The target is a TetR/AcrR family transcriptional regulator C-terminal domain-containing protein.

Target sequence: MALFWRHLWLPKAVSFTRPSLAPNMMQHTEWTLRALDGLGLSLRTRMQEALALHSLVLNAALSTADEMEAEQETGVTLARWLQTQQTRTEELLASGRFPLLAQVHEEMVPDLDELFEYCLDRHLDGFAILVAEQEARRVGEPK

Starting minibinder sequence: SSRAKEVYQELLELVKNGNFEEAKKVAYEIYKESKDDPQVKLAIPFIFDIMAYQGVSFEDIFQ

A model of the two together, with the target as the first chain:
Amino acid sequence: MALFWRHLWLPKAVSFTRPSLAPNMMQHTEWTLRALDGLGLSLRTRMQEALALHSLVLNAALSTADEMEAEQETGVTLARWLQTQQTRTEELLASGRFPLLAQVHEEMVPDLDELFEYCLDRHLDGFAILVAEQEARRVGEPK
Amino acid sequence: SSRAKEVYQELLELVKNGNFEEAKKVAYEIYKESKDDPQVKLAIPFIFDIMAYQGVSFEDIFQ
């Protein structure tokens, strides 16, 4: 219990969020475990899902915070910073070392929100498959 | 799972606009209606986790 709780909350404490998030995140985890009840999933699997969803959200939150801090510290947006790197990037791409990256257009690269939504979408689809597989095993359905 | 995507996008829009109380209300209503949809059941905790990083309390939701 205490060790699990410390592991669950340690990344948030390092992130220096203003309110303590420990009781808030325990409430969220408990709610998530209950919400996933009734799907034929073990408590272990439900805990893995709760941690997996948290990991995706944490990455998005930290990446956003890192970019906001960089902009505040330098006075330069990400877009402006990328413009200053354009000549060097074009030289690397023209080298022939990265033939697939050379075919990537700017509009093919998601921003942080788009990337998170892509990852979420893939995760939800995988979860639906997991639930269906557990259901098939429980009822012994043929393939 | 177009339903889970619709649910996520609706709730996320409310959160992005700072409408946290409305997001909580709508999420609870959707959760009650969609008890048998695994993707919707999981999508709602994603939204609540995002809200937690904004300091939003879940006490009123967890009855």

Nothing here is measured at the bench: both the structures and the outcomes are computed predictions.

## Variant 1: position 45

The starting sequence is the first working design, and the first replacement is P to I at position 45, in the binder's third helix. The proline rests against target W31 and T32, with a backbone hydrogen bond to H28. For this variant, the predicted binding affinity declines sharply.

Isoleucine keeps those contacts and adds target L36 and L53, but binder K41 lets go of target D37 and L39. The larger side chain may disturb how the helix sits. Proline stays.

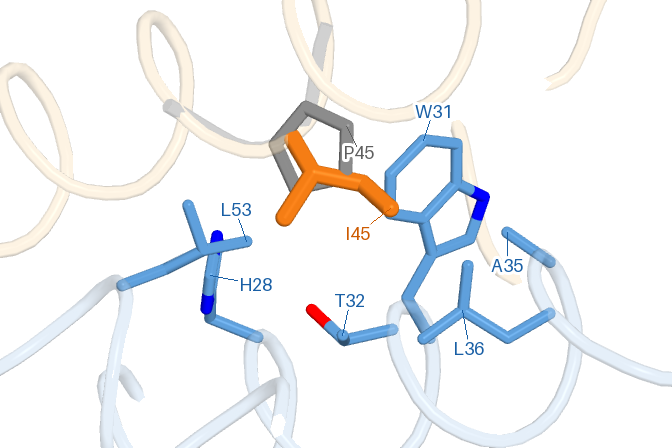
P to I at position 45, with the old side chain in gray, the new one in orange, and target residues including W31, T32 and L36 in blue. Each close-up shows one of several predicted models, with close polar atoms joined by dashes; the description keeps to bonds found in a majority of the models.

## Variant 2: position 39

Next is Q to F at position 39, early in the same helix. The glutamine lies against target L124 and A128 and hydrogen bonds to D125 and the L124 backbone. After the replacement, the binder is predicted to hold the target more loosely than the working design does.

Phenylalanine retains only the packing against L124. A rigid ring probably suits this partly polar spot less well than a flexible amide, and glutamine remains.

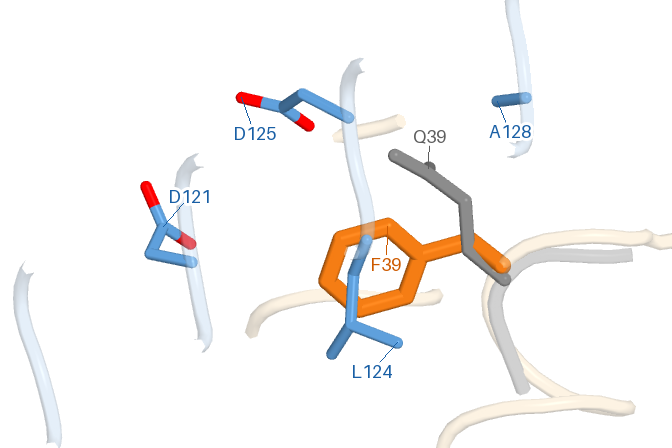
Q to F at position 39, beside target L124, D125 and A128.

## Variant 3: position 59

E to T at position 59 alters a loop residue that only grazes target Q27. With threonine, the modelled hold on the target is essentially unchanged.

The new side chain is just as peripheral. Binder K16 loses its salt bridge to target E117 and binder Q39 loses its hydrogen bonds, which suggests that these links are dispensable. The replacement is not carried forward.

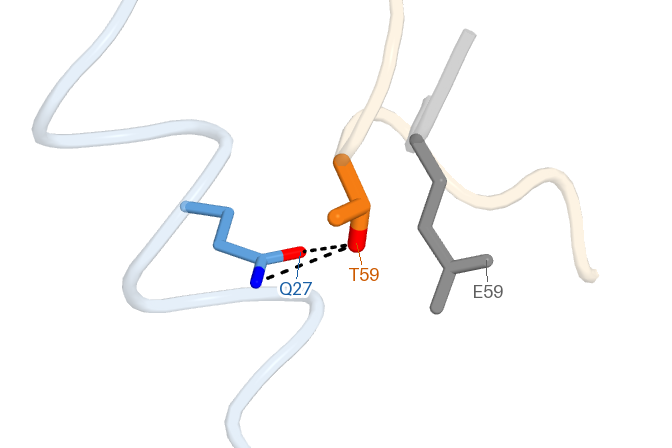
E to T at position 59, near target Q27.

## Variant 4: position 38

P to R at position 38 replaces a third-helix proline that nestles against target L39, F127 and V131. For the arginine variant, computed affinity falls steeply.

No reliable bound arrangement emerges, so there are no new contacts to interpret. A long, charged side chain is plausibly a poor match for this hydrophobic patch. Proline is kept.

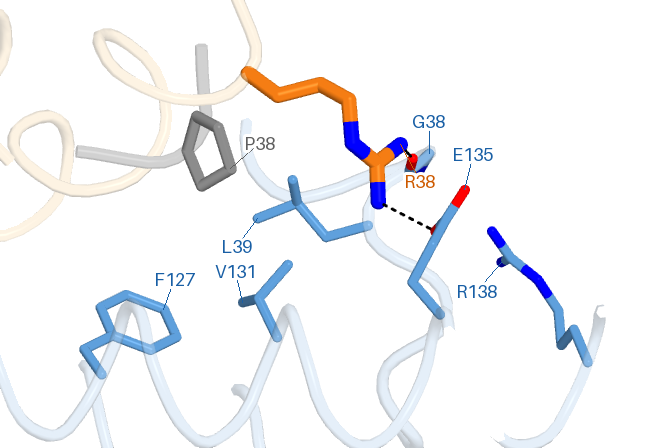
P to R at position 38, with target L39, F127 and V131.

## Variant 5: position 38

P to Y at position 38 offers an aromatic ring to the same three target residues. After this replacement, the binder is expected to hold on far more loosely than the working design.

Tyrosine reaches all three and target A128 as well, but neighbouring binder Q39 loses its packing on target L124 and its bond to D125. The site seems to prefer proline's compact shape or constrained backbone, and tyrosine is dropped.

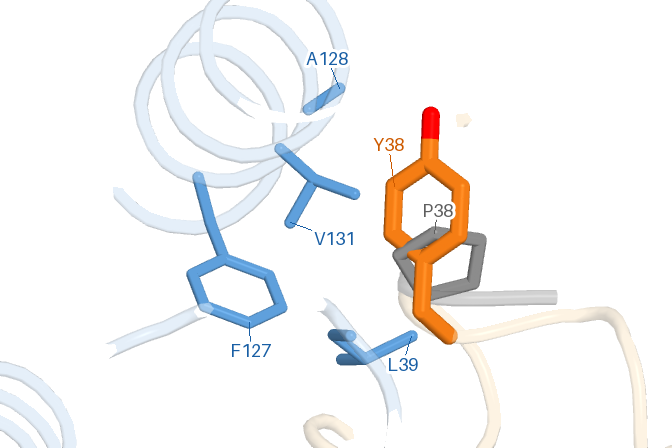
Y replaces P at position 38, alongside target L39, F127, A128 and V131.

## Variant 6: position 53

Y to D at position 53 comes late in the third helix, where tyrosine hydrogen bonds to target H54 and lies across H54, V57, L58 and A61. With aspartate, the predicted hold loosens.

The binder shifts, and the aspartate meets target W5 instead. A short, charged group probably cannot cover the largely nonpolar surface that the ring occupied. The working design stays as it is.

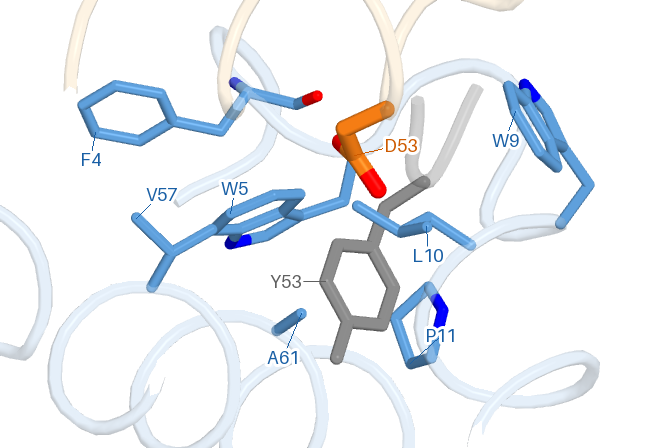
Y to D at position 53, with target W5, V57 and A61.

## Variant 7: position 61

I to L at position 61 changes a loop residue that has no consistent contact with the target. For this variant, predicted affinity holds steady.

Leucine finds no lasting partner either, as might be expected of such a conservative swap. Isoleucine is retained.

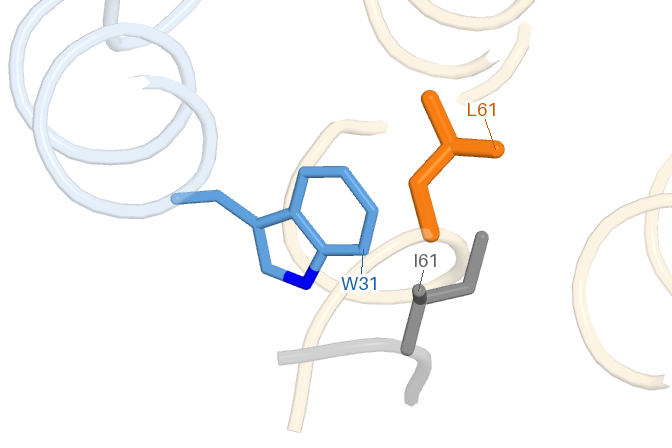
I to L at position 61, shown with target W31.

## Variant 8: position 50

I to Y at position 50 enlarges a third-helix residue that sits against target V57 and F116. After the replacement, the modelled binder grips much more loosely than the working design.

Despite its size, tyrosine merely brushes target V57 and D113. The likely explanation is that its ring cannot settle into the space that isoleucine fills, so useful packing is lost. The variant is set aside.

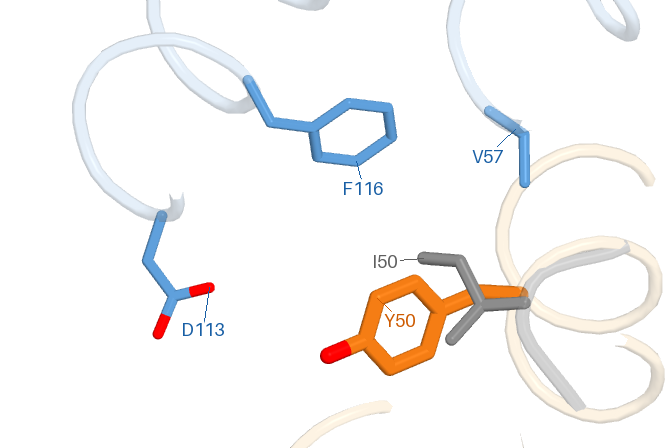
I to Y at position 50, near target V57, D113 and F116.

## Variant 9: position 42

L to A at position 42 trims a third-helix leucine tucked among target L36, L124 and F127. With alanine, the computed hold loosens dramatically.

The binder can no longer be placed on the target with confidence. A lone methyl group presumably leaves a gap among these hydrophobic residues. Leucine stays.

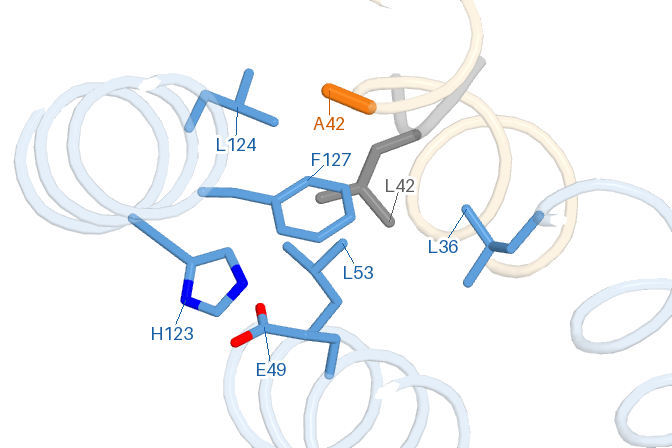
L to A at position 42, among target L36, L124 and F127.

## Variant 10: position 42

L to W at position 42 puts a much bigger side chain in place of that same leucine. For the tryptophan variant, predicted affinity drops a long way.

Again there is no trustworthy bound structure, and the replacement is discarded. Together with alanine, this suggests that being hydrophobic is not enough here: the size has to match too.

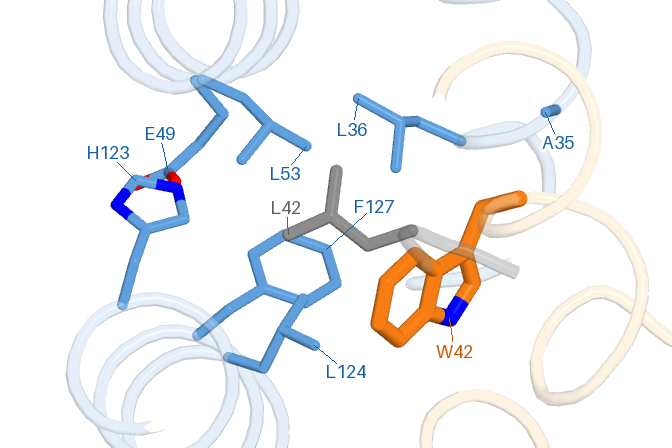
L to W at position 42, with target L36, L53, L124 and F127.

## Variant 11: position 38

P to I at position 38 brings a branched aliphatic residue to proline's place against target L39, F127 and V131. After this change, the binder is predicted to hold on far more loosely than the working design.

Isoleucine trades target F127 for A128, and binder K41 loses its hydrogen bonds to the target backbone at A35 and D37. Charged, aromatic and aliphatic replacements all fall short, so proline's particular geometry probably matters. It remains in place.

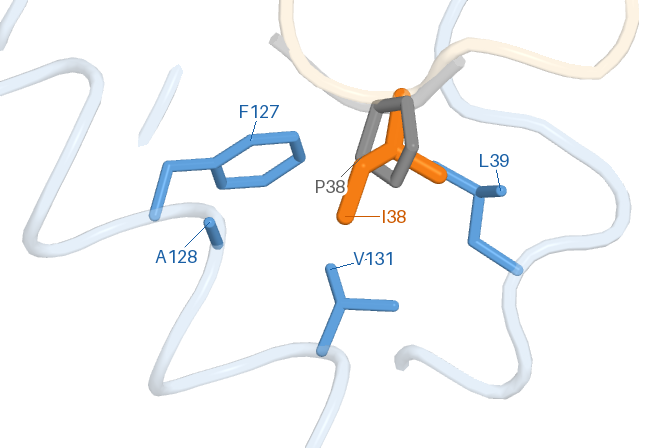
P to I at position 38, beside target L39, F127, A128 and V131.

## Variant 12: positions 52, 62 and 63

Three replacements arrive together: A to L at position 52 in the third helix, and F to Q at position 62 and Q to N at position 63 in the tail. Of the old residues, only F62 has steady contacts, with target Q27, H28 and W31. With this trio, the predicted hold loosens greatly.

The binder's placement is too uncertain for contacts to explain why, and no single replacement can be blamed. None is carried forward.

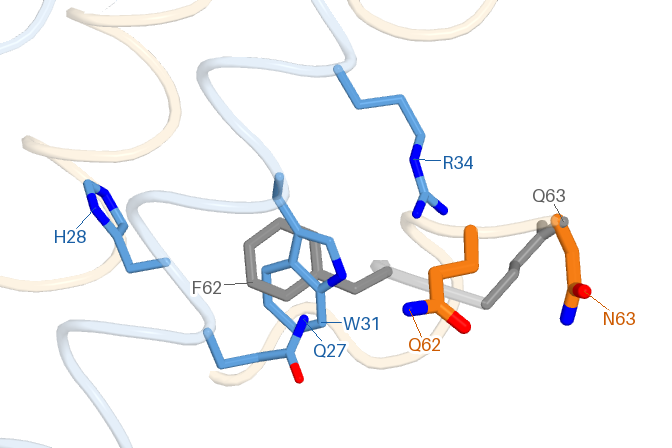
F to Q at position 62 and Q to N at position 63, with target Q27, H28, W31 and R34.

## Variant 13: position 42

L to R at position 42 introduces a charge where leucine meets target L36, L124 and F127. For this variant, modelled affinity declines, though less severely than with alanine or tryptophan.

Arginine lies along target F127, A128 and V131 and hydrogen bonds to the L124 backbone. Its flexibility may let it find partial compensation outside leucine's usual spot. The working design keeps leucine.

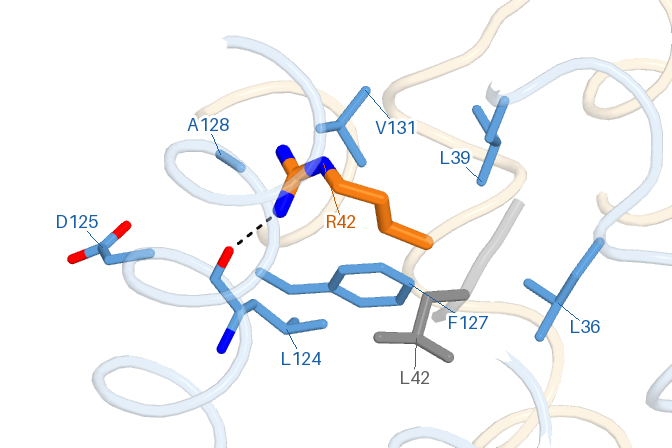
L to R at position 42, near target L124, F127, A128 and V131.

## Variant 14: positions 5, 53 and 62

This variant combines K to M at position 5, Y to L at position 53 and F to Q at position 62. The lysine, in the first helix, forms a salt bridge with target D121. The tyrosine covers target H54, V57, L58 and A61, and the phenylalanine meets Q27, H28 and W31. After these replacements, the binder is predicted to hold the target more tightly than the working design does.

Methionine settles against target L120 and D121, leucine meets target V14, V57 and L58, and glutamine just skims target R34. Binder Q9 also gains a hydrogen bond to target E117. Unlike aspartate, leucine preserves nonpolar packing at position 53, which may help, but the credit cannot be divided among the three. All enter the working design.

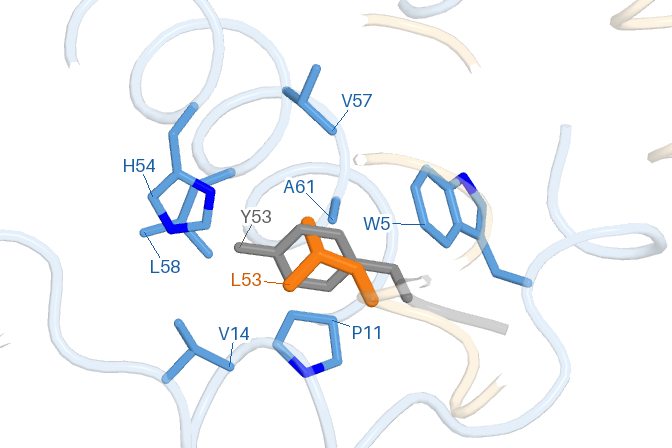
Y to L at position 53, with target V14, H54, V57 and L58.

## Variant 15: position 58

F to L at position 58 lies in the loop after the third helix. In the new working design, this phenylalanine touches target Q27 while its backbone hydrogen bonds to N24. With leucine, the predicted hold tightens.

The backbone bond survives, and the side chain now rests on target N24 and H28. Binder Q54 and Q62 gain backbone hydrogen bonds to target H7 and W31, respectively. The smaller residue may let this end of the binder sit more snugly. It joins the working design.

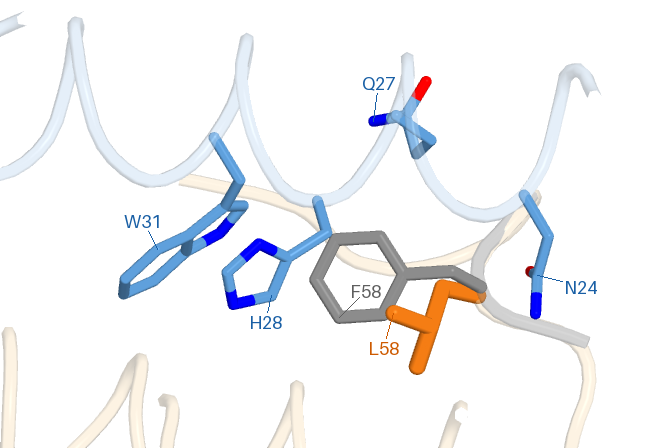
F to L at position 58, beside target N24, Q27, H28 and W31.

## Variant 16: positions 42, 52 and 54

The third helix now receives L to I at position 42, A to L at position 52 and Q to L at position 54. The original leucine sits among target L36, L124 and F127, the alanine grazes L10, N24 and M25, and the glutamine hydrogen bonds with L3 and H7. For this variant, computed affinity declines steeply.

The binder shifts. Its I42 touches target F127 and A128, its L52 meets target M25 and H28, and its L54 has no stable partner. A poorer fit at 42, crowding at 52 or the lost bonds at 54 could each contribute. The set is dropped.

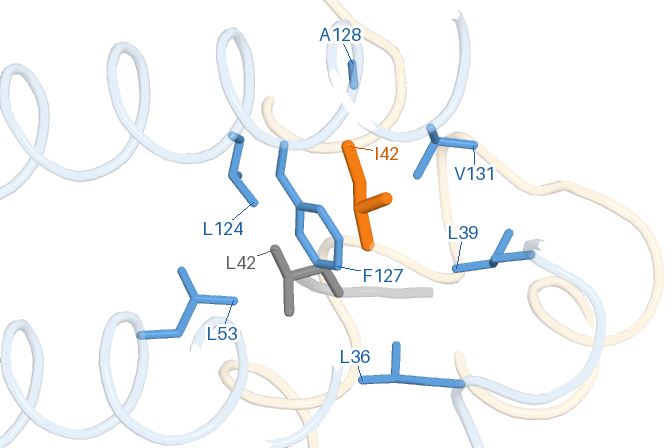
L to I at position 42, with target L36, L124, F127 and A128.

## Variant 17: positions 8, 31 and 56

Here the replacements are Y to F at position 8, Y to F at position 31 and V to E at position 56. The first-helix tyrosine contacts target F116, E117 and L120, the second-helix tyrosine contacts W31 and A35, and the loop valine bonds to target N24 through its backbone. Afterwards, the binder is expected to hold on about as tightly as the working design.

Only the contact between position 8 and target E117 disappears. The rings and the backbone bond apparently suffice without either hydroxyl or the valine side chain. The working design is unchanged.

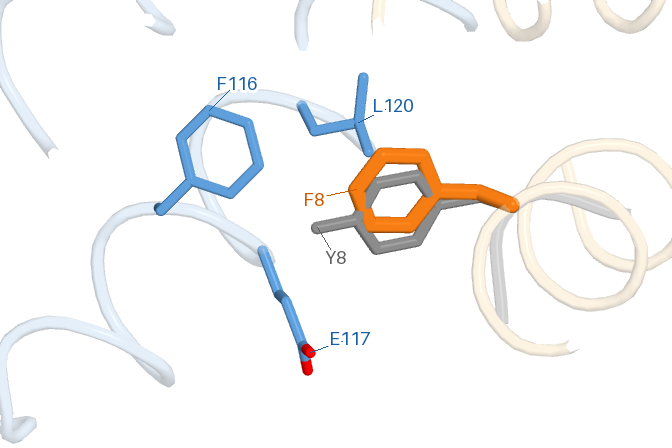
Y to F at position 8, against target F116, E117 and L120.

## Variant 18: position 45

P to I at position 45 is now made in the updated working design, where proline touches target W31, T32 and L53 and bonds to H28 through its backbone. With isoleucine, the modelled hold loosens sharply.

The side chain adds target A35 and L36, while binder K41 loses its bond to target D37 and binder A43 parts from target L124. As in the first variant, extra contacts seem to come at the expense of the helix's overall fit. Proline stays.

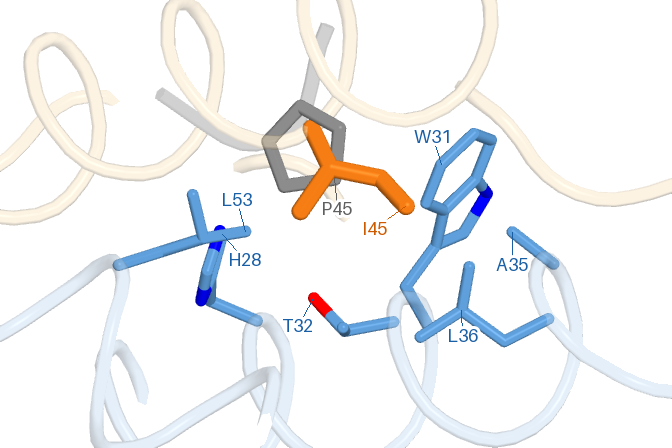
P to I at position 45, among target W31, T32, A35, L36 and L53.

## Variant 19: positions 1, 4 and 43

This variant makes S to D at position 1, A to G at position 4 and A to E at position 43. The terminal serine hydrogen bonds to target D121 and D125. Binder A4, in the first helix, lightly touches target L124, and binder A43, in the third, rests against it. For this combination, predicted affinity falls heavily.

No dependable complex is obtained. Aspartate might repel the acidic target residues, glycine might destabilize its helix, and glutamate would put a charge against a leucine, but these effects cannot be separated. None of the replacements is kept.

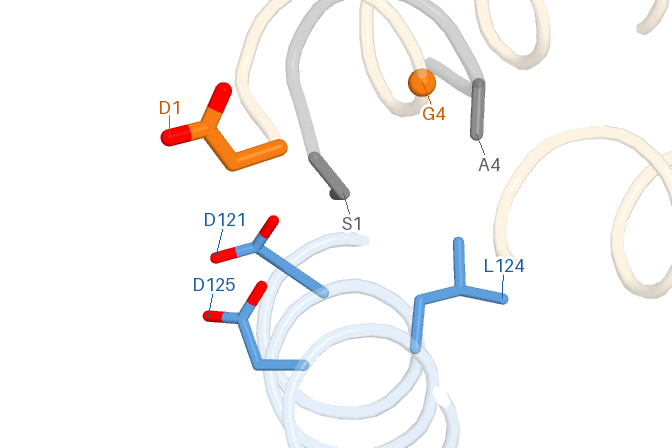
S to D at position 1 and A to G at position 4, with target D121, L124 and D125.

## The resulting design

The best design in these predictions is variant 15, whose interface is modelled with confidence. It carries K to M at position 5, Y to L at position 53, F to L at position 58 and F to Q at position 62.

Final sequence: SSRAMEVYQELLELVKNGNFEEAKKVAYEIYKESKDDPQVKLAIPFIFDIMALQGVSLEDIQQ

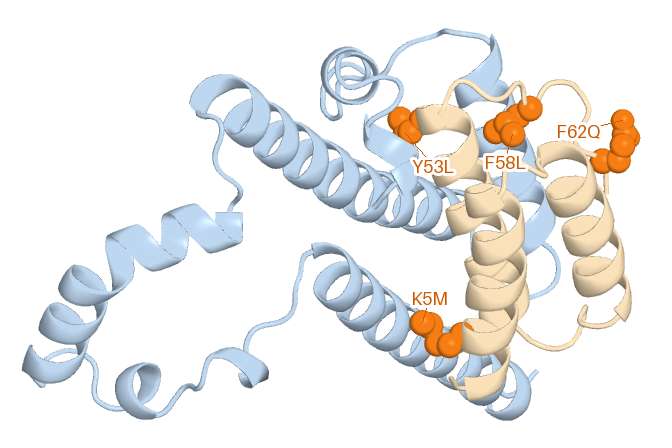
The whole final complex, with the target in pale blue, the binder in pale orange, and side chains that differ from the start as orange spheres.

## What this target wants

The predictions favor a binder whose third helix fits closely against a mostly hydrophobic surface. That means proline at position 38 against target L39, F127 and V131, leucine at 42 among L36, L124 and F127, proline at 45 against W31 and T32, and isoleucine at 50 against V57. Binder F46 also packs broadly and binder D49 hydrogen bonds to target H54, though neither is tested by replacement.

Around this core, the predictions favor glutamine over phenylalanine at position 39 and leucine over phenylalanine at 58. Methionine at 5, leucine at 53 and glutamine at 62 are supported only as a group. Either tyrosine or phenylalanine appears to serve at 8 and 31, and loop positions 56, 59 and 61 tolerate the replacements tried.

The changes to avoid, on this computed evidence, are replacing either proline, making position 42 much smaller or larger, putting a bulky ring at 50, and introducing charge at 42 or an acid at 53. A side chain that touches more of this target does not necessarily improve predicted binding; the favored ones fit their own spot while leaving the rest of the helix well seated.